Substitutions in a minibinder against thioredoxin peroxidase

The surface that this binder covers on a Bacteroidota thioredoxin peroxidase is made mostly of loops and one helix. It offers a cluster of acidic side chains, a phenylalanine, and lysines that can either pair with acids or lie against nonpolar groups. The binder is a helical miniprotein of 63 residues.

Target sequence: MSLLLQKAPKFTAPALVNGEIVQNFSLEQYLGKQYVVLFFYPKDFSGVCPTEMWALEESLSAFAEKEAAVVACSTDTEEVHQAWVNTPRDKNGIEGVTFPIIADTAKTIASNFGVLAGYGDLDDEGNATFVGAPIALRGTYIINKEGTVMHESHNFFTIARNIPSVLRELDALRNFEVNGEICLANWKAEMAV

Starting binder sequence: KTYEETIEAFRNAKTEEELRDVLDERDKDYPYNLSDEEYKKYYEQFKKKYVDSFVKRFLELQQ

Modelled complex:
Amino acid sequence: MSLLLQKAPKFTAPALVNGEIVQNFSLEQYLGKQYVVLFFYPKDFSGVCPTEMWALEESLSAFAEKEAAVVACSTDTEEVHQAWVNTPRDKNGIEGVTFPIIADTAKTIASNFGVLAGYGDLDDEGNATFVGAPIALRGTYIINKEGTVMHESHNFFTIARNIPSVLRELDALRNFEVNGEICLANWKAEMAV
Amino acid sequence: KTYEETIEAFRNAKTEEELRDVLDERDKDYPYNLSDEEYKKYYEQFKKKYVDSFVKRFLELQQ
């Protein structure tokens, strides 16, 4: 079910923030101050995910210029996130990544955002079971300063995201919210000049 | 099941997929509702005996 025009689901969870584990991370710190670009990804220590994490880090100044924080989330634990940040890039690590990485170990964040690839179920005897993969799809959410989801996308596991496209969607949203202007098809920020 | 058995399974994993499977199985034992003192103890055990062993094998499999 789409979250567009709804408040982002609330949560508190452990996160890795600039190399250090924070136990009670939430998005509340951004309300009234910044846009949030929330980036779900499937797994730490995988082949595709590190390329997105590096692209996000390389683009952090561009997001900051647009008053946006970048926050990532997967179902791996916070100590696995920490190990991944301490692993060199040429070994598929993400050493140098500074933005927060949420540990959705209970899978409830991915589930409430609608990006968990599998789902919980019951067997014929009423016992809890799980169908499919207990990891997140490549979900992207742009949350405005009021905490409302204004853009969402889901990519299949093999389709890494194009960070310039995310920045373009953020620019288009900001152009509307700041300038009151609707962005036409193929609009780019430089065209507004 | 035990940390020692898990560490040995990490050492014996032949592929990154097998290594991730061992990690994913162990993460089912993630402890909720710990006091701050209990969490620090868990964290030190996890990092020294468990996660460091995983990373060592991950790096070996990429050579």

All structures and outcomes here are computed, so statements about binding describe the quality of a predicted interface that no experiment has tested.

In the starting design, the binder's second helix forms salt bridges from Arg20 to target Asp76 and from Asp24 to target Lys43. In the following loop, Tyr30 and Tyr32 reach the target around Glu78 and Thr105. The third helix runs past target Glu79, gathers Phe54, Val55 and Phe58 around target Phe45, and ends at target Lys91. Each mutant is made from the best design so far, called the parent, and compared with it.

Arg20Phe, in the second helix, makes predicted binding much weaker. The arginine pairs with target Asp76 despite lying near the positive Lys43. Phenylalanine offers neither a charge nor a side-chain hydrogen bond, which may be why the model can no longer place the binder with confidence. The starting design remains the parent.

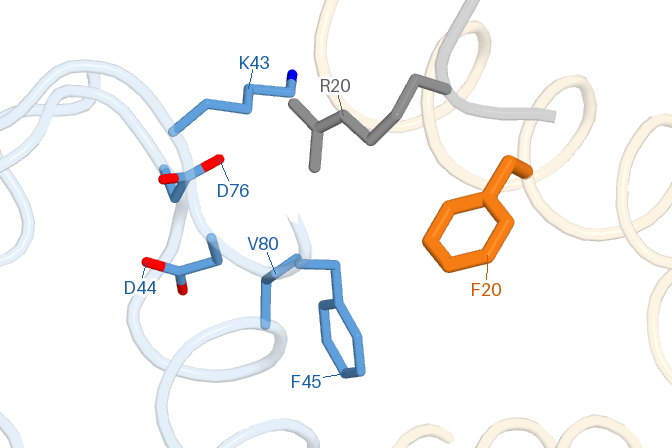
Arg20Phe near target Lys43, Phe45 and Asp76, with the old side chain in gray, the new one in orange and target residues in blue. Here and below, any dashes link polar atoms that lie close in one sampled model; a bond that most other predictions lack is treated as absent in the text.

With Gln62Arg, at the end of the third helix, the binder is far less likely to bind, by the model. Gln62 rests against target Lys91 and hydrogen bonds to its backbone. The mutant has no reliable pose, perhaps because arginine brings a positive charge up to that lysine.

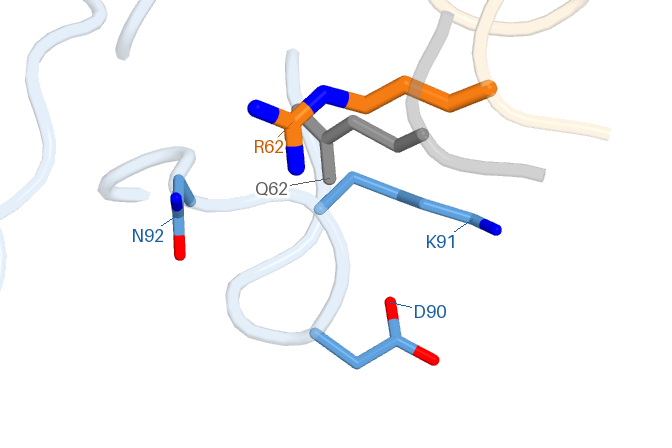
Gln62Arg beside target Asp90, Lys91 and Asn92.

Phe46Leu/Val55Leu/Phe58His changes three residues of the third helix, and predicted binding falls sharply. In the parent, Phe46 lies against target Glu79, while Val55 and Phe58 touch target Phe45. Reshaping this nonpolar face plausibly spoils the fit, but the mutant's placement is uncertain and no single substitution can be blamed.

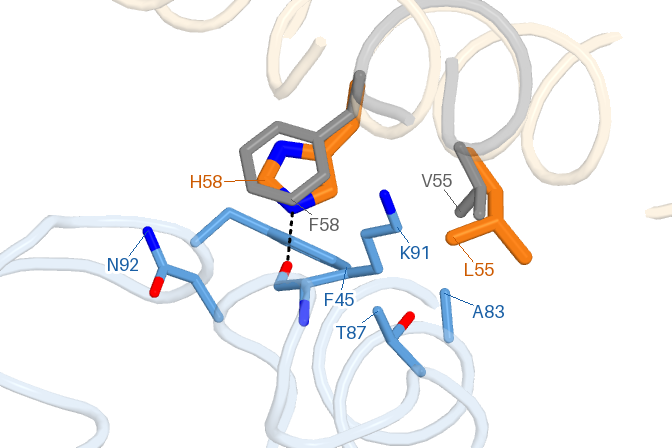
Phe58His and Val55Leu near target Phe45, Ala83 and Lys91.

Phe58Trp gives stronger predicted binding and becomes the parent. Tryptophan keeps the contact that phenylalanine makes with target Phe45 and adds a hydrogen bond to the backbone of target Lys91. Its indole combines a broad aromatic face with an NH donor, which seems to suit a spot where a nonpolar side chain lies next to an available backbone carbonyl.

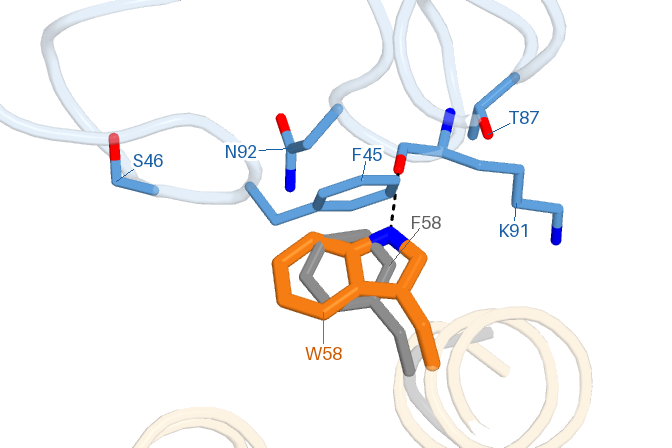
Phe58Trp with target Phe45, Lys91 and Asn92.

For Leu23Tyr/Phe54Leu/Gln63Trp, the model expects much weaker binding and finds no dependable pose. In the parent, Leu23 sits on target Val80 and Phe54 on target Phe45, while Gln63 only grazes target Lys91. Crowding at position 23 and the loss of a ring at 54 are both possible causes.

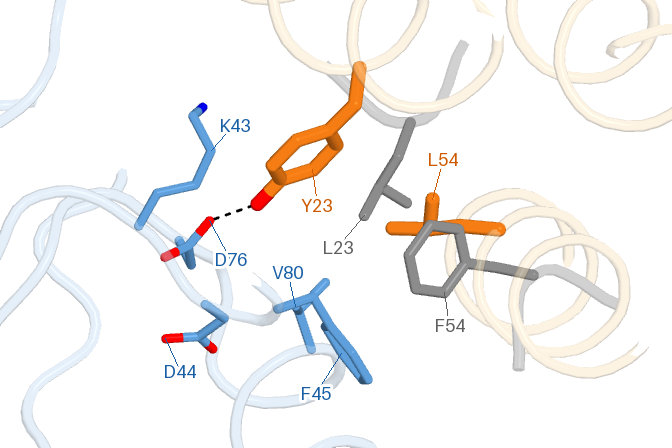
Leu23Tyr and Phe54Leu near target Phe45, Asp76 and Val80.

Tyr32Ile, in the binder's loop, weakens predicted binding. The tyrosine lies against target Thr105 and Ala106, hydrogen bonding to both backbones and to the threonine side chain. Isoleucine, shorter and without a hydroxyl, makes no lasting contact, which probably explains the decline. Farther away, binder Tyr43 also loses its hydrogen bond to target Gln82.

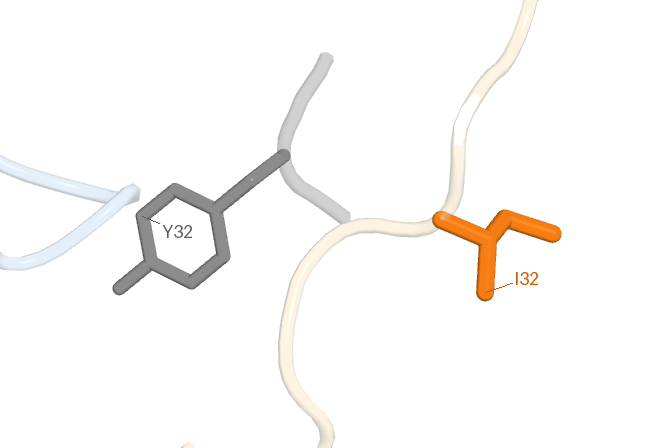
Tyr32Ile, with the old binder laid onto the new pose and no target residue close enough to draw.

The mutant Asp24Asn/Tyr32Trp/Tyr39Ile is far less likely to bind, by the model. It removes the charge that pairs with target Lys43, the hydroxyl that bonds to target Thr105, and the hydroxyl that bonds to target Glu78. No trustworthy pose emerges, and the costs of these losses cannot be separated.

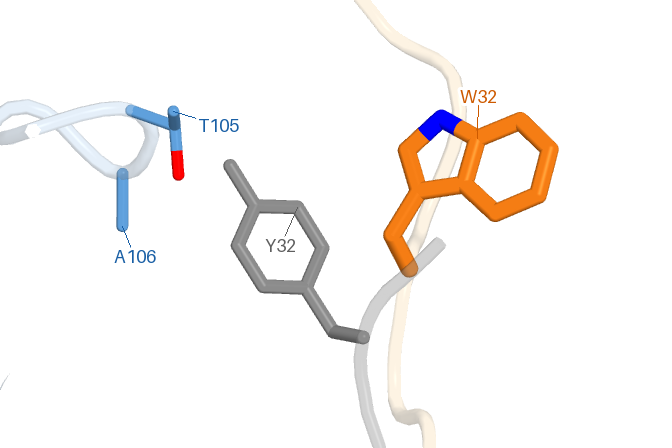
Tyr32Trp near target Thr105 and Ala106, with the mutant laid onto the parent's pose.

Tyr32His/Tyr39Phe/Gln62Trp makes predicted binding much weaker too, leaving the binder's position unsettled. In the parent, Tyr32 hydrogen bonds to target Thr105 and Ala106, Tyr39 to target Glu78, and Gln62 to target Asn92. Even the conservative change at position 39 removes a hydrogen bonding group, though its share of the damage is unknown.

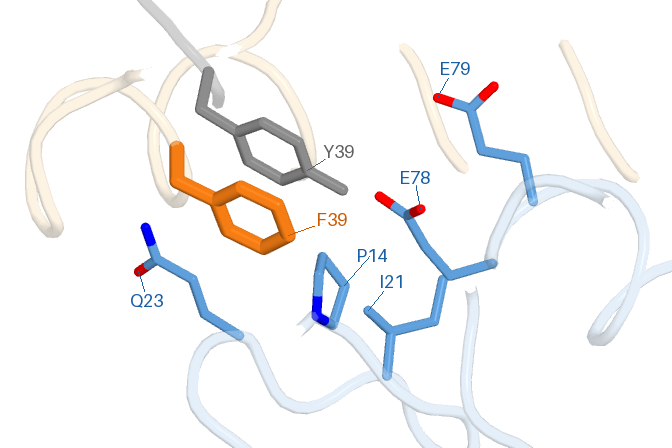
Tyr39Phe among target Ile21, Gln23, Glu78 and Glu79.

Tyr30Phe removes just a hydroxyl from the loop, and predicted binding is weaker. Tyr30 touches target Thr77, Glu78 and Thr105 and hydrogen bonds to Glu78, whereas phenylalanine only brushes Thr105 and Lys107. The binder shifts, so that its Asp27 pairs with target Lys107 and its Leu23 leaves target Val80. A polar link to Glu78 therefore appears to help hold the binder in register.

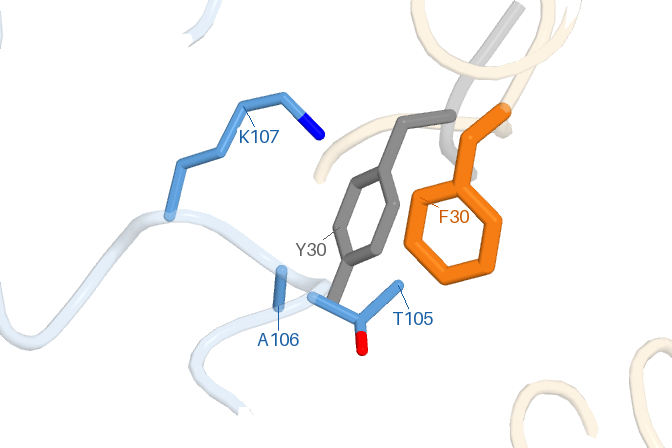
Tyr30Phe near target Thr105, Ala106 and Lys107, with the old binder laid onto the new pose.

Tyr42Pro/Tyr43Arg/Phe54Trp brings a large drop in predicted binding. The parent's Tyr42 hydrogen bonds to target Glu79, Tyr43 touches target Ile21 and Glu79 and bonds to Gln82, and Phe54 meets target Phe45. The model cannot settle on a pose for the mutant. Proline tends to break helices, which makes it a suspect, but it is not tested alone.

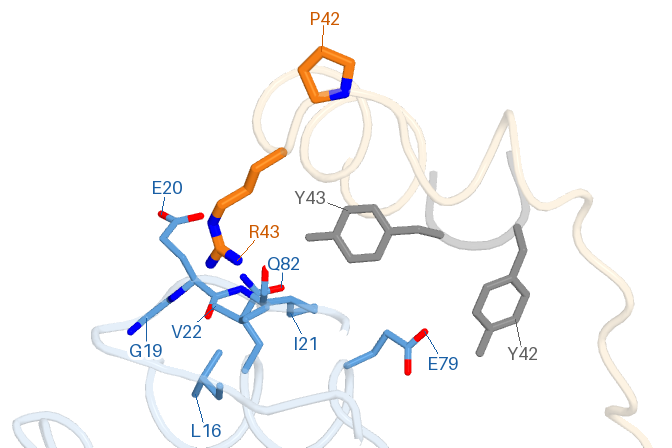
Tyr43Arg and Tyr42Pro near target Ile21, Glu79 and Gln82, with the mutant laid onto the parent's pose.

With Arg20Asn/Tyr42Leu/Phe54Ile, binding is expected to be far weaker. All three side chains get smaller, giving up the charge that pairs with target Asp76, the hydroxyl that bonds to target Glu79, and a ring against target Phe45. Any of these losses could account for the lack of a convincing pose.

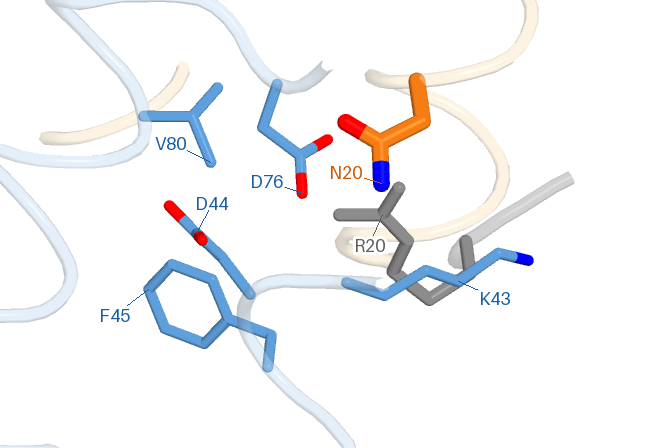
Arg20Asn near target Lys43, Asp44 and Asp76, with the mutant laid onto the parent's pose.

Asp24Leu/Phe54Tyr/Val55Thr is much less likely to bind, by the model, and has no well-defined placement. Leucine cannot replace the salt bridge from Asp24 to target Lys43. The other substitutions bring hydroxyls toward target Phe45, which Phe54 contacts and Val55 only skims in this parent. Trading polar for nonpolar at one site and the reverse at the other may mismatch both.

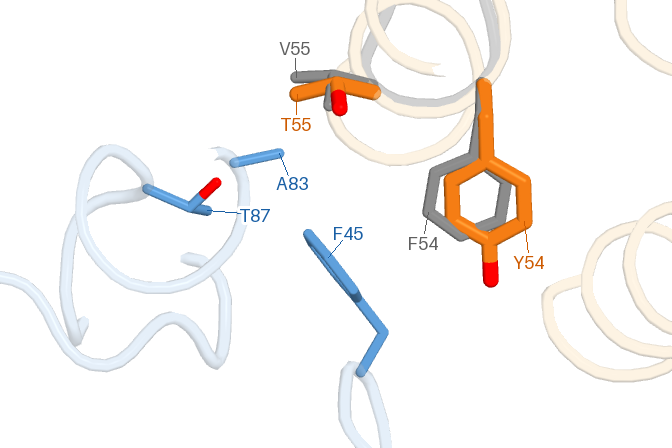
Val55Thr and Phe54Tyr near target Phe45, Ala83 and Thr87, with the mutant laid onto the parent's pose.

Arg20His strengthens predicted binding and joins Trp58 in the new parent. Arginine pairs with target Asp76 and bonds to the backbone of Asp44, but sits near the like charge of Lys43. Histidine gives up the salt bridge, lies against target Lys43 and Phe45, and hydrogen bonds to the backbones of Asp44 and Phe45. A mostly neutral ring may ease the repulsion while making polar contacts that phenylalanine could not.

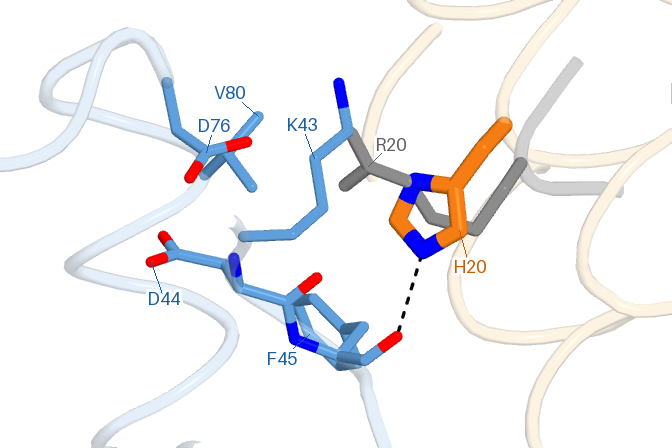
Arg20His with target Lys43, Asp44, Phe45 and Asp76.

Arg26Met, in the second helix, gives weaker predicted binding. Neither side chain holds a steady contact with the target, so the effect seems indirect. Binder Tyr30 loses packing against target Glu78 and Thr105, and Tyr39 against target Gln23, although Tyr32 and Tyr39 gain hydrogen bonds.

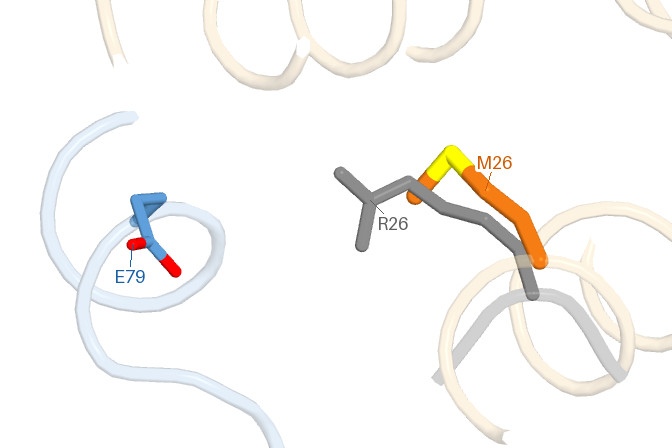
Arg26Met with target Glu79.

At the same position, Arg26Phe weakens predicted binding greatly. Phenylalanine also makes no lasting contact with the target, yet binder His20 loses its hydrogen bond to target Asp44, Tyr32 loses one to Thr105, and Tyr30 loses packing on Glu78. Arg26 may support the binder's shape or its attraction to this acidic surface, but the contacts do not settle the cause.

Read alongside another substitution, this result is taken up again below. The mutant that directly follows Arg26Met is Val55Phe, in the third helix, and it is far less likely to bind, by the model. Valine fits against target Phe45 in the current parent. A much larger ring may find no room beside binder Phe54 and Trp58, though there is no reliable pose to confirm it.

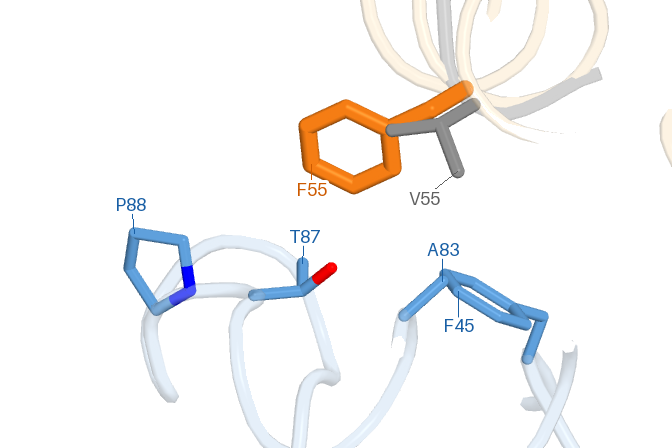
Val55Phe near target Phe45, Ala83 and Thr87, with the mutant laid onto the parent's pose.

Arg26Phe comes next in order, and its much weaker predicted binding leaves the parent unchanged. Like Arg26Met, it disturbs contacts made by the binder's loop, so a residue that does not touch the target is not necessarily free to change.

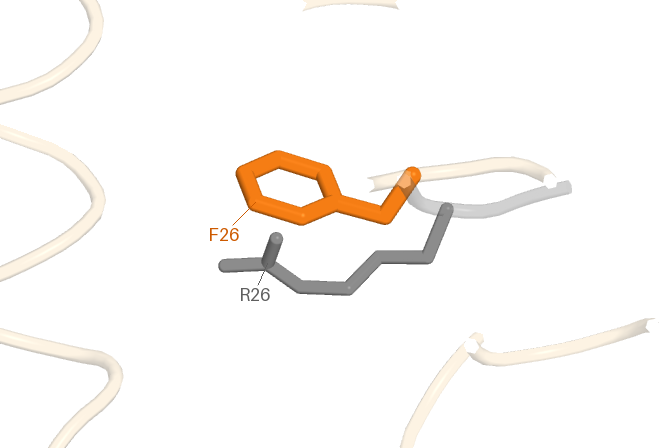
Arg26Phe, with the old binder laid onto the new pose and no target residue close enough to draw.

His20Arg/Tyr30Arg/Lys47Gly is more likely to bind, by the model, and becomes the parent. Arg30 keeps the contact with target Thr77 and replaces tyrosine's hydrogen bond with salt bridges to target Glu78 and Glu79. Arg20 trades histidine's backbone bonds for the pairing with target Asp76, and Gly47 just grazes Glu79, where lysine had no steady contact. Elsewhere, binder Asp36 meets target Gln23, while Tyr32 loses its hydrogen bonds and Tyr39 loses its bond to Glu78. The new salt bridges are an appealing explanation, but no mutant isolates them.

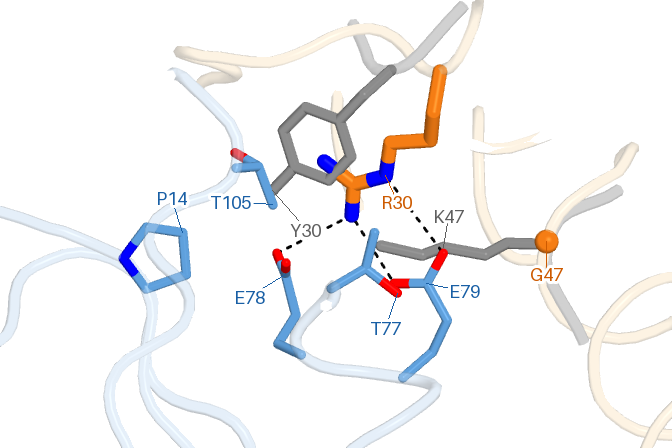
Tyr30Arg and Lys47Gly near target Thr77, Glu78 and Glu79.

With Tyr32Arg, predicted binding is much weaker, and the parent is kept. The tyrosine still rests on target Ala106, whereas arginine finds no stable partner. The salt bridges from binder Asp24 to target Lys43 and from Arg30 to target Glu79 disappear, although Arg26 gains one to Glu79. The ring at position 32 thus seems useful even without its hydrogen bonds.

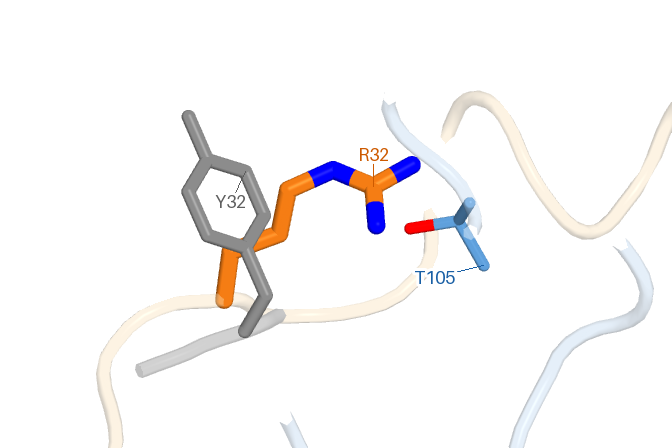
Tyr32Arg near target Thr105, with the old binder laid onto the new pose.

The best design overall is Tyr30Arg/Lys47Gly/Phe58Trp relative to the start, with position 20 back at its original arginine. Its predicted binding is much stronger than that of the starting design, and its interface is modelled with confidence.

Final binder sequence: KTYEETIEAFRNAKTEEELRDVLDERDKDRPYNLSDEEYKKYYEQFGKKYVDSFVKRWLELQQ

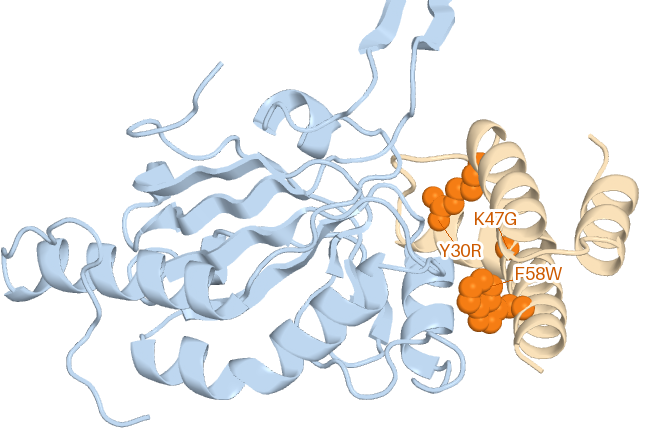
The whole final complex, with the target in pale blue, the binder in pale orange and the side chains that differ from the start as orange spheres.

The predictions favor a binder that covers target Phe45 with aromatic rings and meets the acidic stretch from Asp76 to Glu79 with positive charges and hydrogen bond donors. On the binder, that means Phe54, a small nonpolar residue at 55, and a tryptophan at 58 that also reaches the backbone of target Lys91. Position 20 suits histidine or arginine, and position 30 suits a side chain that can bond to target Glu78, either tyrosine or, as in the best design, arginine. That design also keeps Asp24 opposite target Lys43, Tyr32 on target Ala106, and Tyr39, Tyr42 and Tyr43 around target Glu79, though of these only Tyr32 is tested alone.

The predictions disfavor phenylalanine at binder positions 20, 30 and 55, isoleucine or arginine at 32, nonpolar replacements for Arg26, and arginine at 62 beside target Lys91.